Target, a GIY-YIG domain-containing protein from Alteromonadaceae: MAQSITANAGSTHQGSINTQWYLYLIENKLGQLYTGITTEPKRRIAQHRGELKGGAKALKGKSPLVFRAVFEVANKSEASKLEYAVKKMSRLQKDNIINKGQLNELPCIKSQFDV

Starting design, a 69-residue minibinder: SLEEDLKIHLEDIRETENEEELLETYSEADSFFYDQKNENKKDPILFSQAKRYIKVVESVAKEKAKDFQ

Folding the sequences together gives this model.
């Protein structure tokens, strides 16, 4: 299982119990979708935009970056599992999630992140 | 190139300072190469590269996680 390598380390510690995880889809200037997980969507997209330290170098120069979907996920383990499922989806399937505003039983809450 | 993308992502992983940052950064690298694999199913060379790089990213992230034990 490629995606579970750090979930065990995180799930056995401190802050994971109190920390809300999210799954997000970001669209770059070329219209490409990027799937990720984070505890803080506003901070994470600011990092990817180069406004804060620590953003993915692979996203440099691809601004504007915008959320197309954000989902609240029960915990880190479920976020990792869901991310794995979403990254295997076709572009059409991801577009359907965005247009429907729903992933499984999870409603899209991107409007709560003013970005 | 995918090889240059890999080097960038591995550098990001190796520069993480805690487990939370590692998970976020690993997830991004993993998602990137899964997307590349899916987008390049018709190109055997790029498809194979992306598949291999998924494993490399996982291996490097597992080794990095030991820093936070």
């Amino acid at each position: 299982m490629a995606q579970s390598i750090t979930a065990n380390a995180g799930s056995t510690h401190q802050g994971s119990i109190n920390t809300q995880w999210y799954l997000y889809l970001i669209e770059n200037k070329l219209g490409q979708l990027y799937t990720g997980i984070t505890t803080e969507p506003k901070r994470r997209i600011a990092q990817h935009r180069g406004e804060l330290k620590g953003g993915a170098k692979a996203l440099k120069g691809k601004s504007p970056l915008v959320f197309r979907a954000v989902f609240e996920v029960a915990n880190k383990s479920e976020a990792s599992k869901l991310e794995y499922a979403v990254k295997k989806m076709s572009r059409l399937q991801k577009d359907n999630i965005i247009n429907k505003g729903q992933l499984n039983e999870l409603p899209c809450i991107k409007s709560q992140f003013d970005v | 190139s995918l090889e240059e993308d890999l080097k960038i992502h591995l550098e990001d992983i190796r520069e993480t300072e805690n487990e939370e940052e590692l998970l976020e950064t690993y997830s991004e690298a993993d998602s990137f190469f899964y997307d590349q694999k899916n987008e390049n199913k018709k190109d055997p060379i790029l498809f194979s590269q992306a598949k291999r790089y998924i494993k490399v990213v996982e291996s490097v992230a597992k080794e990095k996680a030991k820093d936070f034990q």

The site spanned strand residues Y24, Y34, I37 and T38 of the target, bordered by its loop residues W21 and T39 and its helical residues R43, R44, K57, E83, Y84 and K87. The binder's second helix lay across this largely basic surface, while its first helix met target K57 and A58. All structures and binding outcomes were predicted, with no experimental measurement. Below, residues belong to the binder unless assigned to the target, and the baseline is the best design up to that step.

Step 1 introduced L23I, D30Y and E39R in helix 2. Due to these mutations, the predicted interaction was greatly reinforced. L23 had rested against target W21, I37 and K76, whereas I23 kept only the tryptophan. D30 had paired with target K87 but lay near the like charge of target E83; Y30 instead touched target M1. R39 grazed target K87 and K88, where E39 had made no lasting contact. The pose shifted, pairing E17 with target K53 and adding hydrogen bonds from E21 to target Q47 and from E28 to target Y34, although E28 lost its bond to target H48. Relief of repulsion at position 30 may have helped, but no mutation was isolated. All three were carried forward.

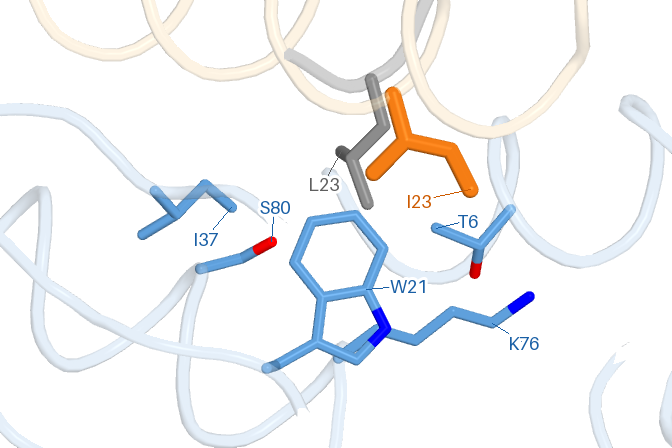
L23I near target W21, I37 and K76, with the old side chain in gray, the new one in orange and target residues in blue. Only one of the repeated predictions is pictured each time, with dashes for its possible hydrogen bonds; the description keeps to bonds found in a majority of the models.

Step 2 made D35M and N38E, further along helix 2. With these mutations, the binder likely ranked above the baseline. D35 had only brushed target Y84 and K88, while M35 packed against target K87, whose long aliphatic stem could suit a flexible nonpolar partner. E38 gave up the hydrogen bond N38 had made to target Y84, but S31 gained packing on that ring and a hydrogen bond to target K87. Both mutations were kept.

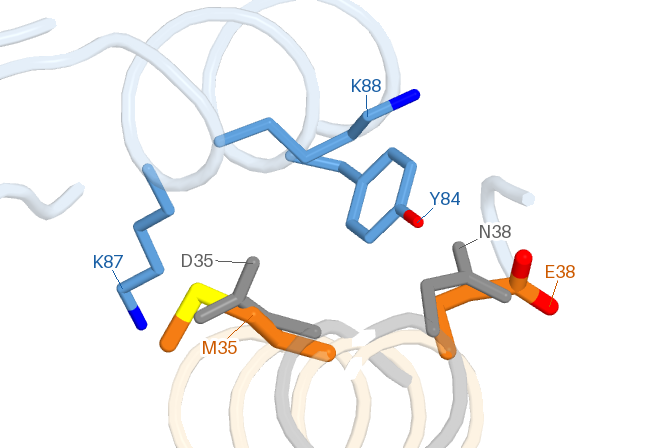
D35M and N38E beside target Y84, K87 and K88.

Step 3 combined E15Q in helix 1 with E28H and Y30D in helix 2. As a result, predicted affinity decreased sharply, and no reliable pose emerged. E15 had formed a salt bridge with target K57, and E28 had formed one with target R44 while hydrogen bonding to target Y24 and Y34. Both charges were removed, and an acid returned to position 30, so several causes were plausible. The baseline stood.

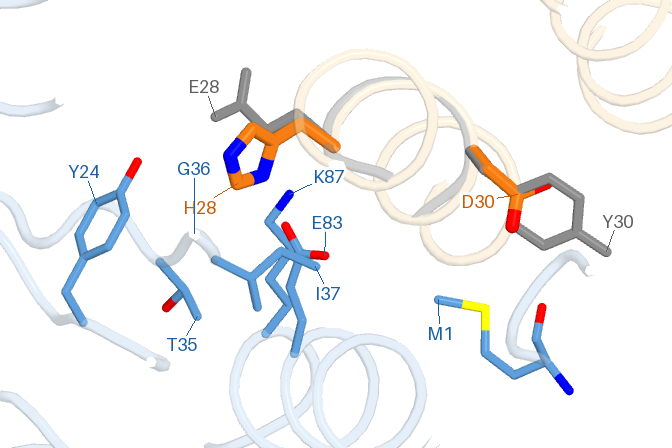
E28H and Y30D, overlaid on the baseline pose, with target Y24, I37, E83 and K87.

Step 4 made I8V in helix 1, M35D in helix 2 and K42N in the following loop. Due to these mutations, the modelled interaction was severely undermined. V8 still packed against target K57, and position 42 stayed clear of the target. D35, however, lost the methionine's contact with target K87, and S31 lost its hold on target Y84 and K87. This pointed to position 35 without isolating it. None was retained.

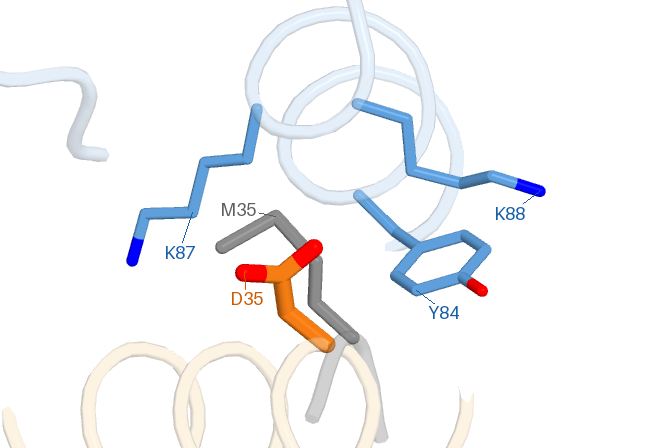
M35D near target Y84, K87 and K88.

Step 5 introduced E21D and S27I in helix 2. With these, the binder likely ranked far below the baseline, and its placement became uncertain. E21 had hydrogen bonded to target Q47, which a shorter aspartate might not reach. S27 had sat against target I37 and bonded to target E83; isoleucine removed the hydroxyl and added bulk. Either could have been responsible, and both were dropped.

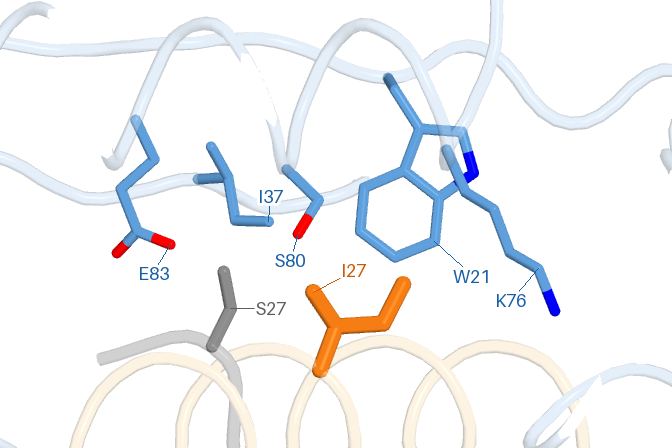
S27I among target W21, I37, S80 and E83.

Step 6 made L22Y, E24A and E38M, all in helix 2. As a result, computed affinity fell steeply, leaving no dependable pose. L22 had contacted target I5, and E38 had scarcely reached target Y84. E24 had done much more, forming salt bridges with target R43 and R44, hydrogen bonding to target T38 and the backbone of target T39, and packing against target W21. Alanine could supply none of these polar bonds, making it the likeliest cause. The set was discarded.

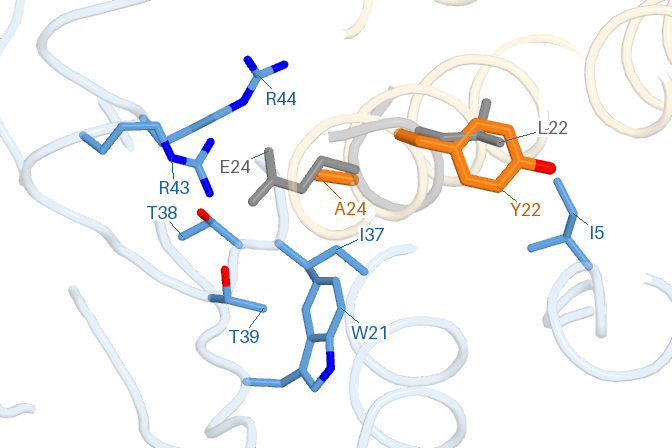
E24A and L22Y, overlaid on the baseline pose, with target I5, T38, T39, R43 and R44.

Step 7 tested S31H alone, in helix 2. Due to this mutation, the predicted interaction was strongly undermined. S31 had packed against target Y84 and hydrogen bonded to target K87. H31 bonded to target S80 and packed against target E83 and Y84, but lost the lysine. The new contacts evidently did not compensate, perhaps because the ring was too large for this closely fitted position. Serine was retained.

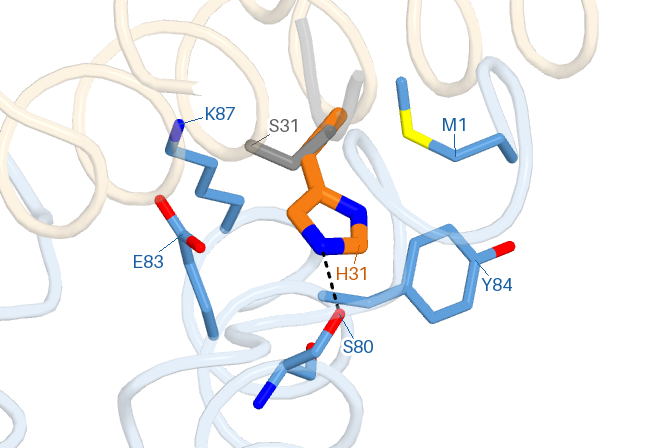
S31H beside target S80, E83, Y84 and K87.

Step 8 paired E15D in helix 1 with E58L in helix 3. With these, the binder likely ranked below the baseline. D15 preserved the salt bridge to target K57, and L58 skimmed target S4 and I5, which E58 had not steadily contacted. Elsewhere, S31 lost target Y84 and K87, and E28 lost a backbone hydrogen bond to that lysine. How either mutation caused these distant losses was unclear. Neither was kept.

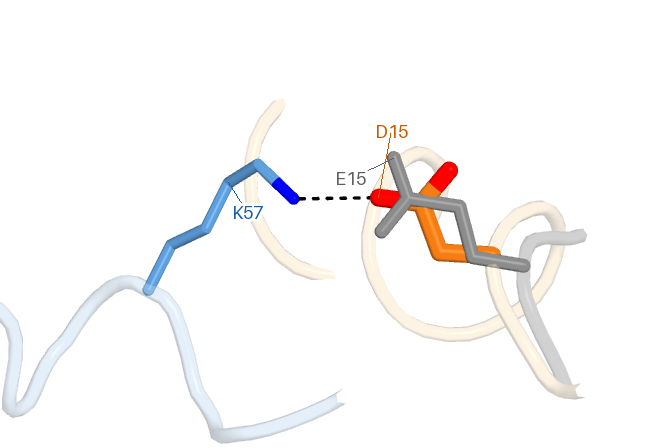
E15D next to target K57.

Step 9 made R14L in helix 1. As a result, predicted affinity held about level. Neither side chain engaged the target, consistent with a position outside the interface, although Y26 lost its packing on target I5. The baseline was unchanged.

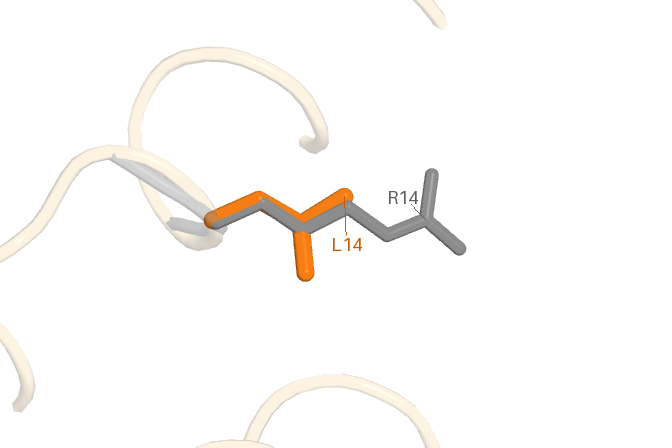
R14L, with no target residue near enough to be drawn.

Step 10 made E20I, near the start of helix 2. Due to this mutation, the modelled interaction was reinforced. Both residues packed against target T39, so the contacts alone did not explain the gain. A branched hydrocarbon may have suited the threonine's methyl group better than a carboxylate, which is costly to shield from water. I20 joined the baseline.

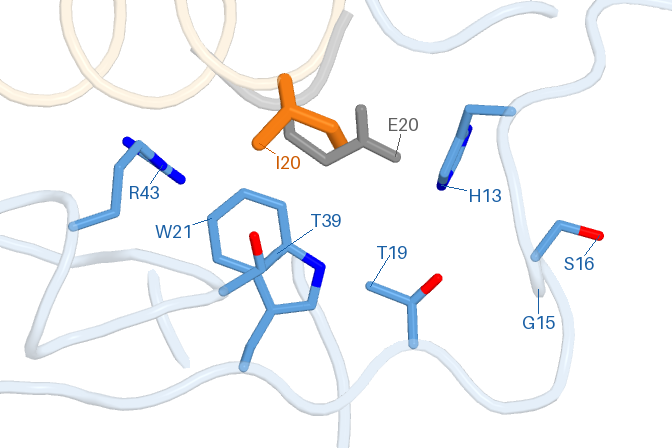
E20I near target W21, T39 and R43.

Step 11 combined L10V in helix 1 with S59E in helix 3. With these, the binder likely ranked alongside the baseline. Neither position made a persistent target contact before or after, which probably explained the tolerance. They were not adopted.

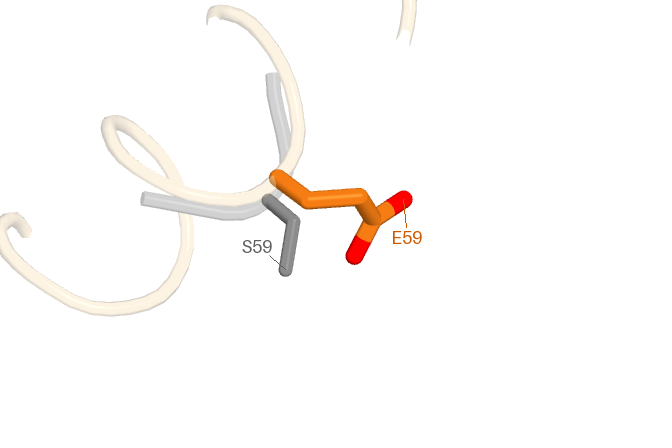
S59E, with no target residue within drawing range.

Step 12 introduced E17L, in the loop after helix 1, and E24R in helix 2. As a result, expected affinity decreased drastically, and the binder could not be placed with confidence. Leucine removed the charge that had paired with target K53. Arginine put a positive charge where E24 had bridged target R43 and R44, presumably turning attraction into repulsion. Both were rejected.

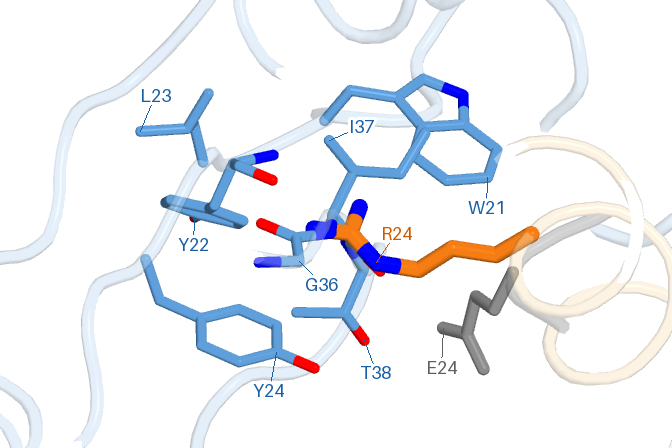
E24R, overlaid on the baseline pose, with target W21, Y24, I37 and T38.

Step 13 tested E28Y alone, in helix 2. Due to this mutation, the predicted interaction was heavily undermined. Y28 packed against target Y34, H48, A56 and L59, but lacked the glutamate's salt bridge to target R44 and its hydrogen bonds to target Y24 and Y34. The pose moved, pairing E19 with target K76 while separating E11 from target K57, E21 from target Q47 and E24 from target W21. Aromatic packing appeared a poor substitute for this polar network, and E28 stayed.

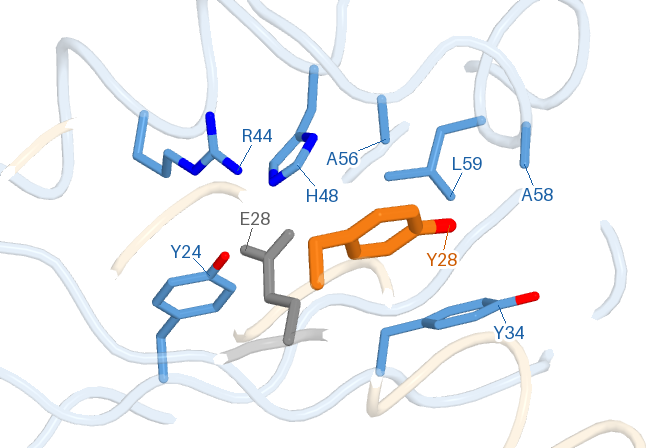
E28Y among target Y24, Y34, R44, H48 and L59.

Step 14 made Y30W and R39Q in helix 2. With these, the binder likely ranked below the baseline. W30 exchanged target M1 for target A2, Q3 and Y84, while Q39 lost the arginine's faint contact with target K87. S31 no longer packed against target Y84, possibly because the bulky indole competed for it. Neither mutation was carried forward.

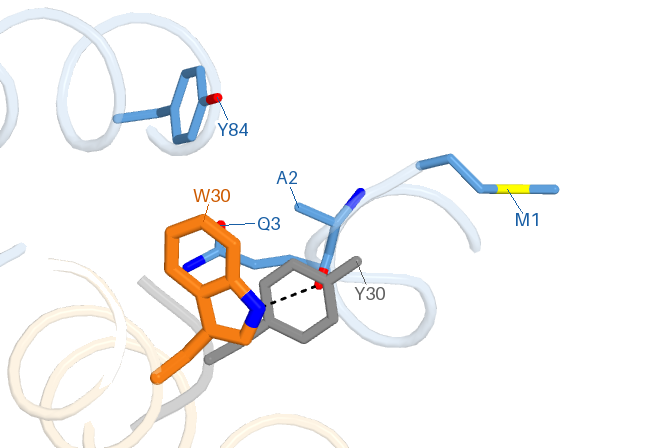
Y30W beside target M1, A2, Q3 and Y84.

Step 15 combined E24A with R39K, both in helix 2. As a result, computed affinity dropped sharply, with no trustworthy pose. R39K preserved the charge at a position that had only grazed target K87. E24A again removed the bonds to target T38, T39, R43 and R44, and was the more probable cause. The baseline stood.

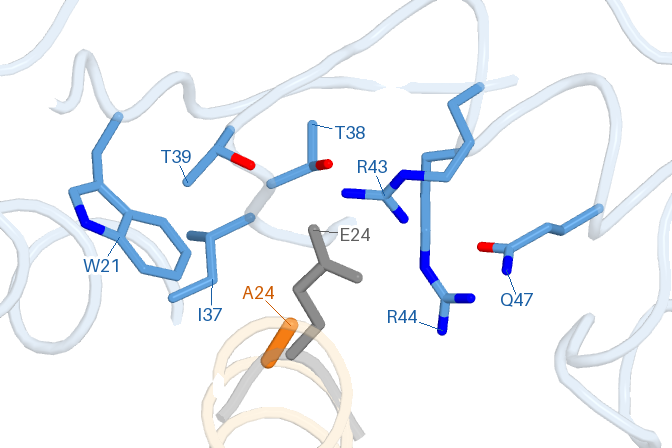
E24A, overlaid on the baseline pose, with target W21, T38, T39, R43 and R44.

Step 16 made Y26E in helix 2 and A61Y in helix 3. Due to these mutations, the modelled interaction was severely undermined, and no clear binding mode remained. Both original residues had packed against target I5. A charge at 26 could have been unsuited to that nonpolar contact, and a large ring at 61 could have crowded it or the binder's own helices. Both were dropped.

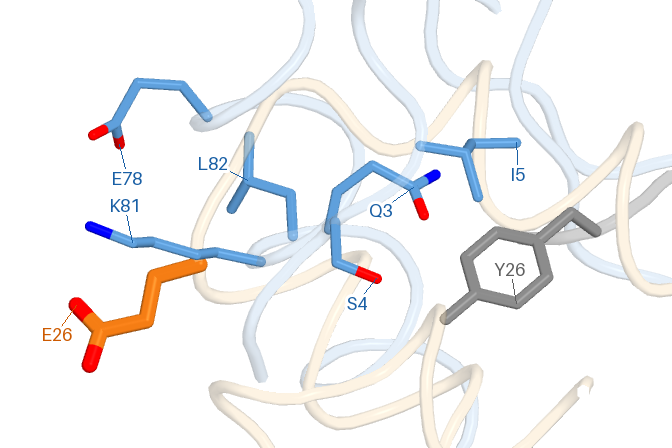
Y26E, overlaid on the baseline pose, with target I5, E78, K81 and L82.

Step 17 introduced Y30S and K37L in helix 2. With these, the binder likely ranked above the baseline. S30 gave up the tyrosine's contact with target M1, position 37 touched the target in neither form, and E28 lost its backbone bond to target K87. The contacts therefore did not account for the improvement, although leucine might have stabilized the helix. The ring at 30 was apparently dispensable. Both mutations were kept.

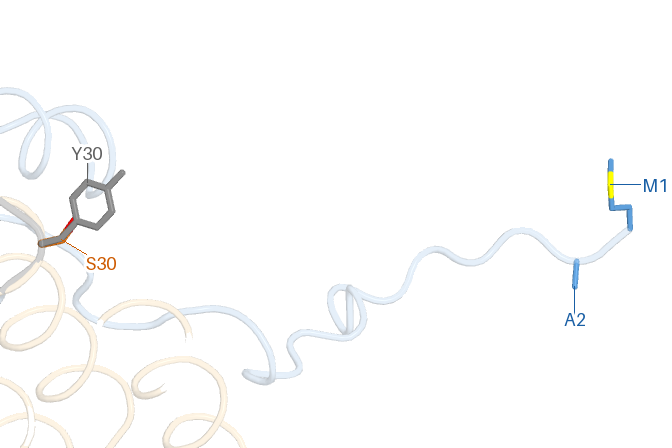
Y30S near target M1 and A2.

Step 18 combined E28K and M35D in helix 2. As a result, predicted affinity decreased greatly, and the pose could not be resolved. Lysine placed a positive charge where E28 had paired with target R44 and bonded to target Y24 and Y34, while aspartate removed the methionine that had packed against target K87. Both positions had featured in earlier declines, and neither mutation was retained.

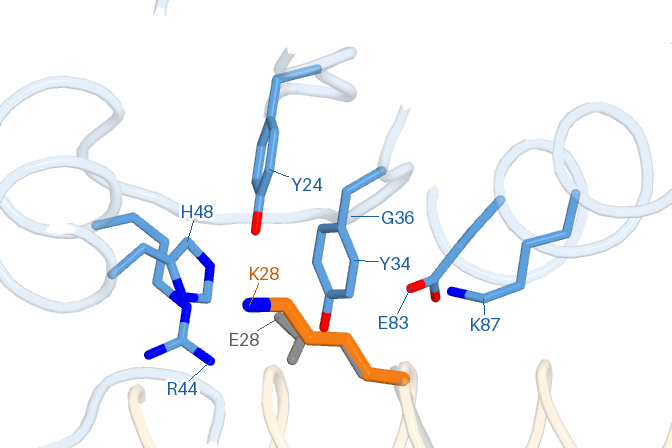
E28K, overlaid on the baseline pose, with target Y24, Y34, R44 and H48.

The best design came from step 17 and carried E20I, L23I, D30S, D35M, K37L, N38E and E39R. It had a confidently modelled interface and was predicted to bind far better than the starting design.

Final design: SLEEDLKIHLEDIRETENEIELIETYSEASSFFYMQLERNKKDPILFSQAKRYIKVVESVAKEKAKDFQ

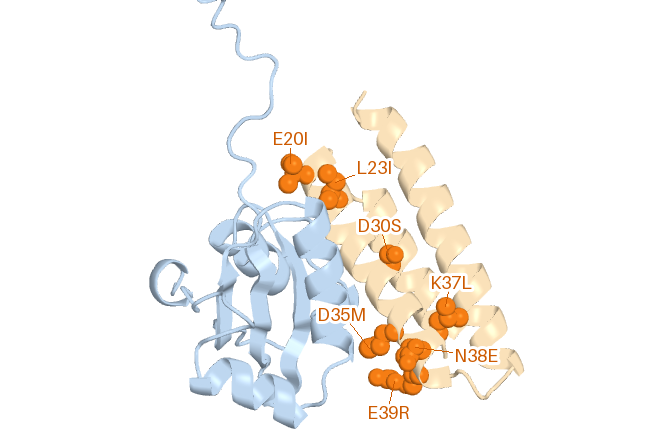
The final complex, with the target in pale blue, the binder in pale orange and side chains differing from the start as orange spheres.

Overall, the predictions favored a helix presenting two glutamates to the target's central polar patch: E24 to target T38, T39, R43 and R44, and E28 to target Y24, Y34 and R44. Every variant replacing either fared far worse, although only E28Y was tested alone. Small hydroxyl side chains were preferred at 27 and 31, facing target I37, S80, E83, Y84 and K87, with the clearer evidence at 31. Nonpolar residues suited the flanks, with I20 on target T39, I23 on target W21 and M35 on target K87. D12 and E15 paired with target K57, E17 with target K53 and E21 with target Q47, but their individual contributions were not established.

The predictions argued against neutralizing or reversing the central glutamates and against added bulk at 27 or 31. More tentatively, they disfavored aspartate at 30 or 35, tryptophan at 30, and altering the pair at 26 and 61 near target I5. Extra contacts alone were no guide: the rings introduced at 28 and 31 touched new target residues yet lowered predicted affinity.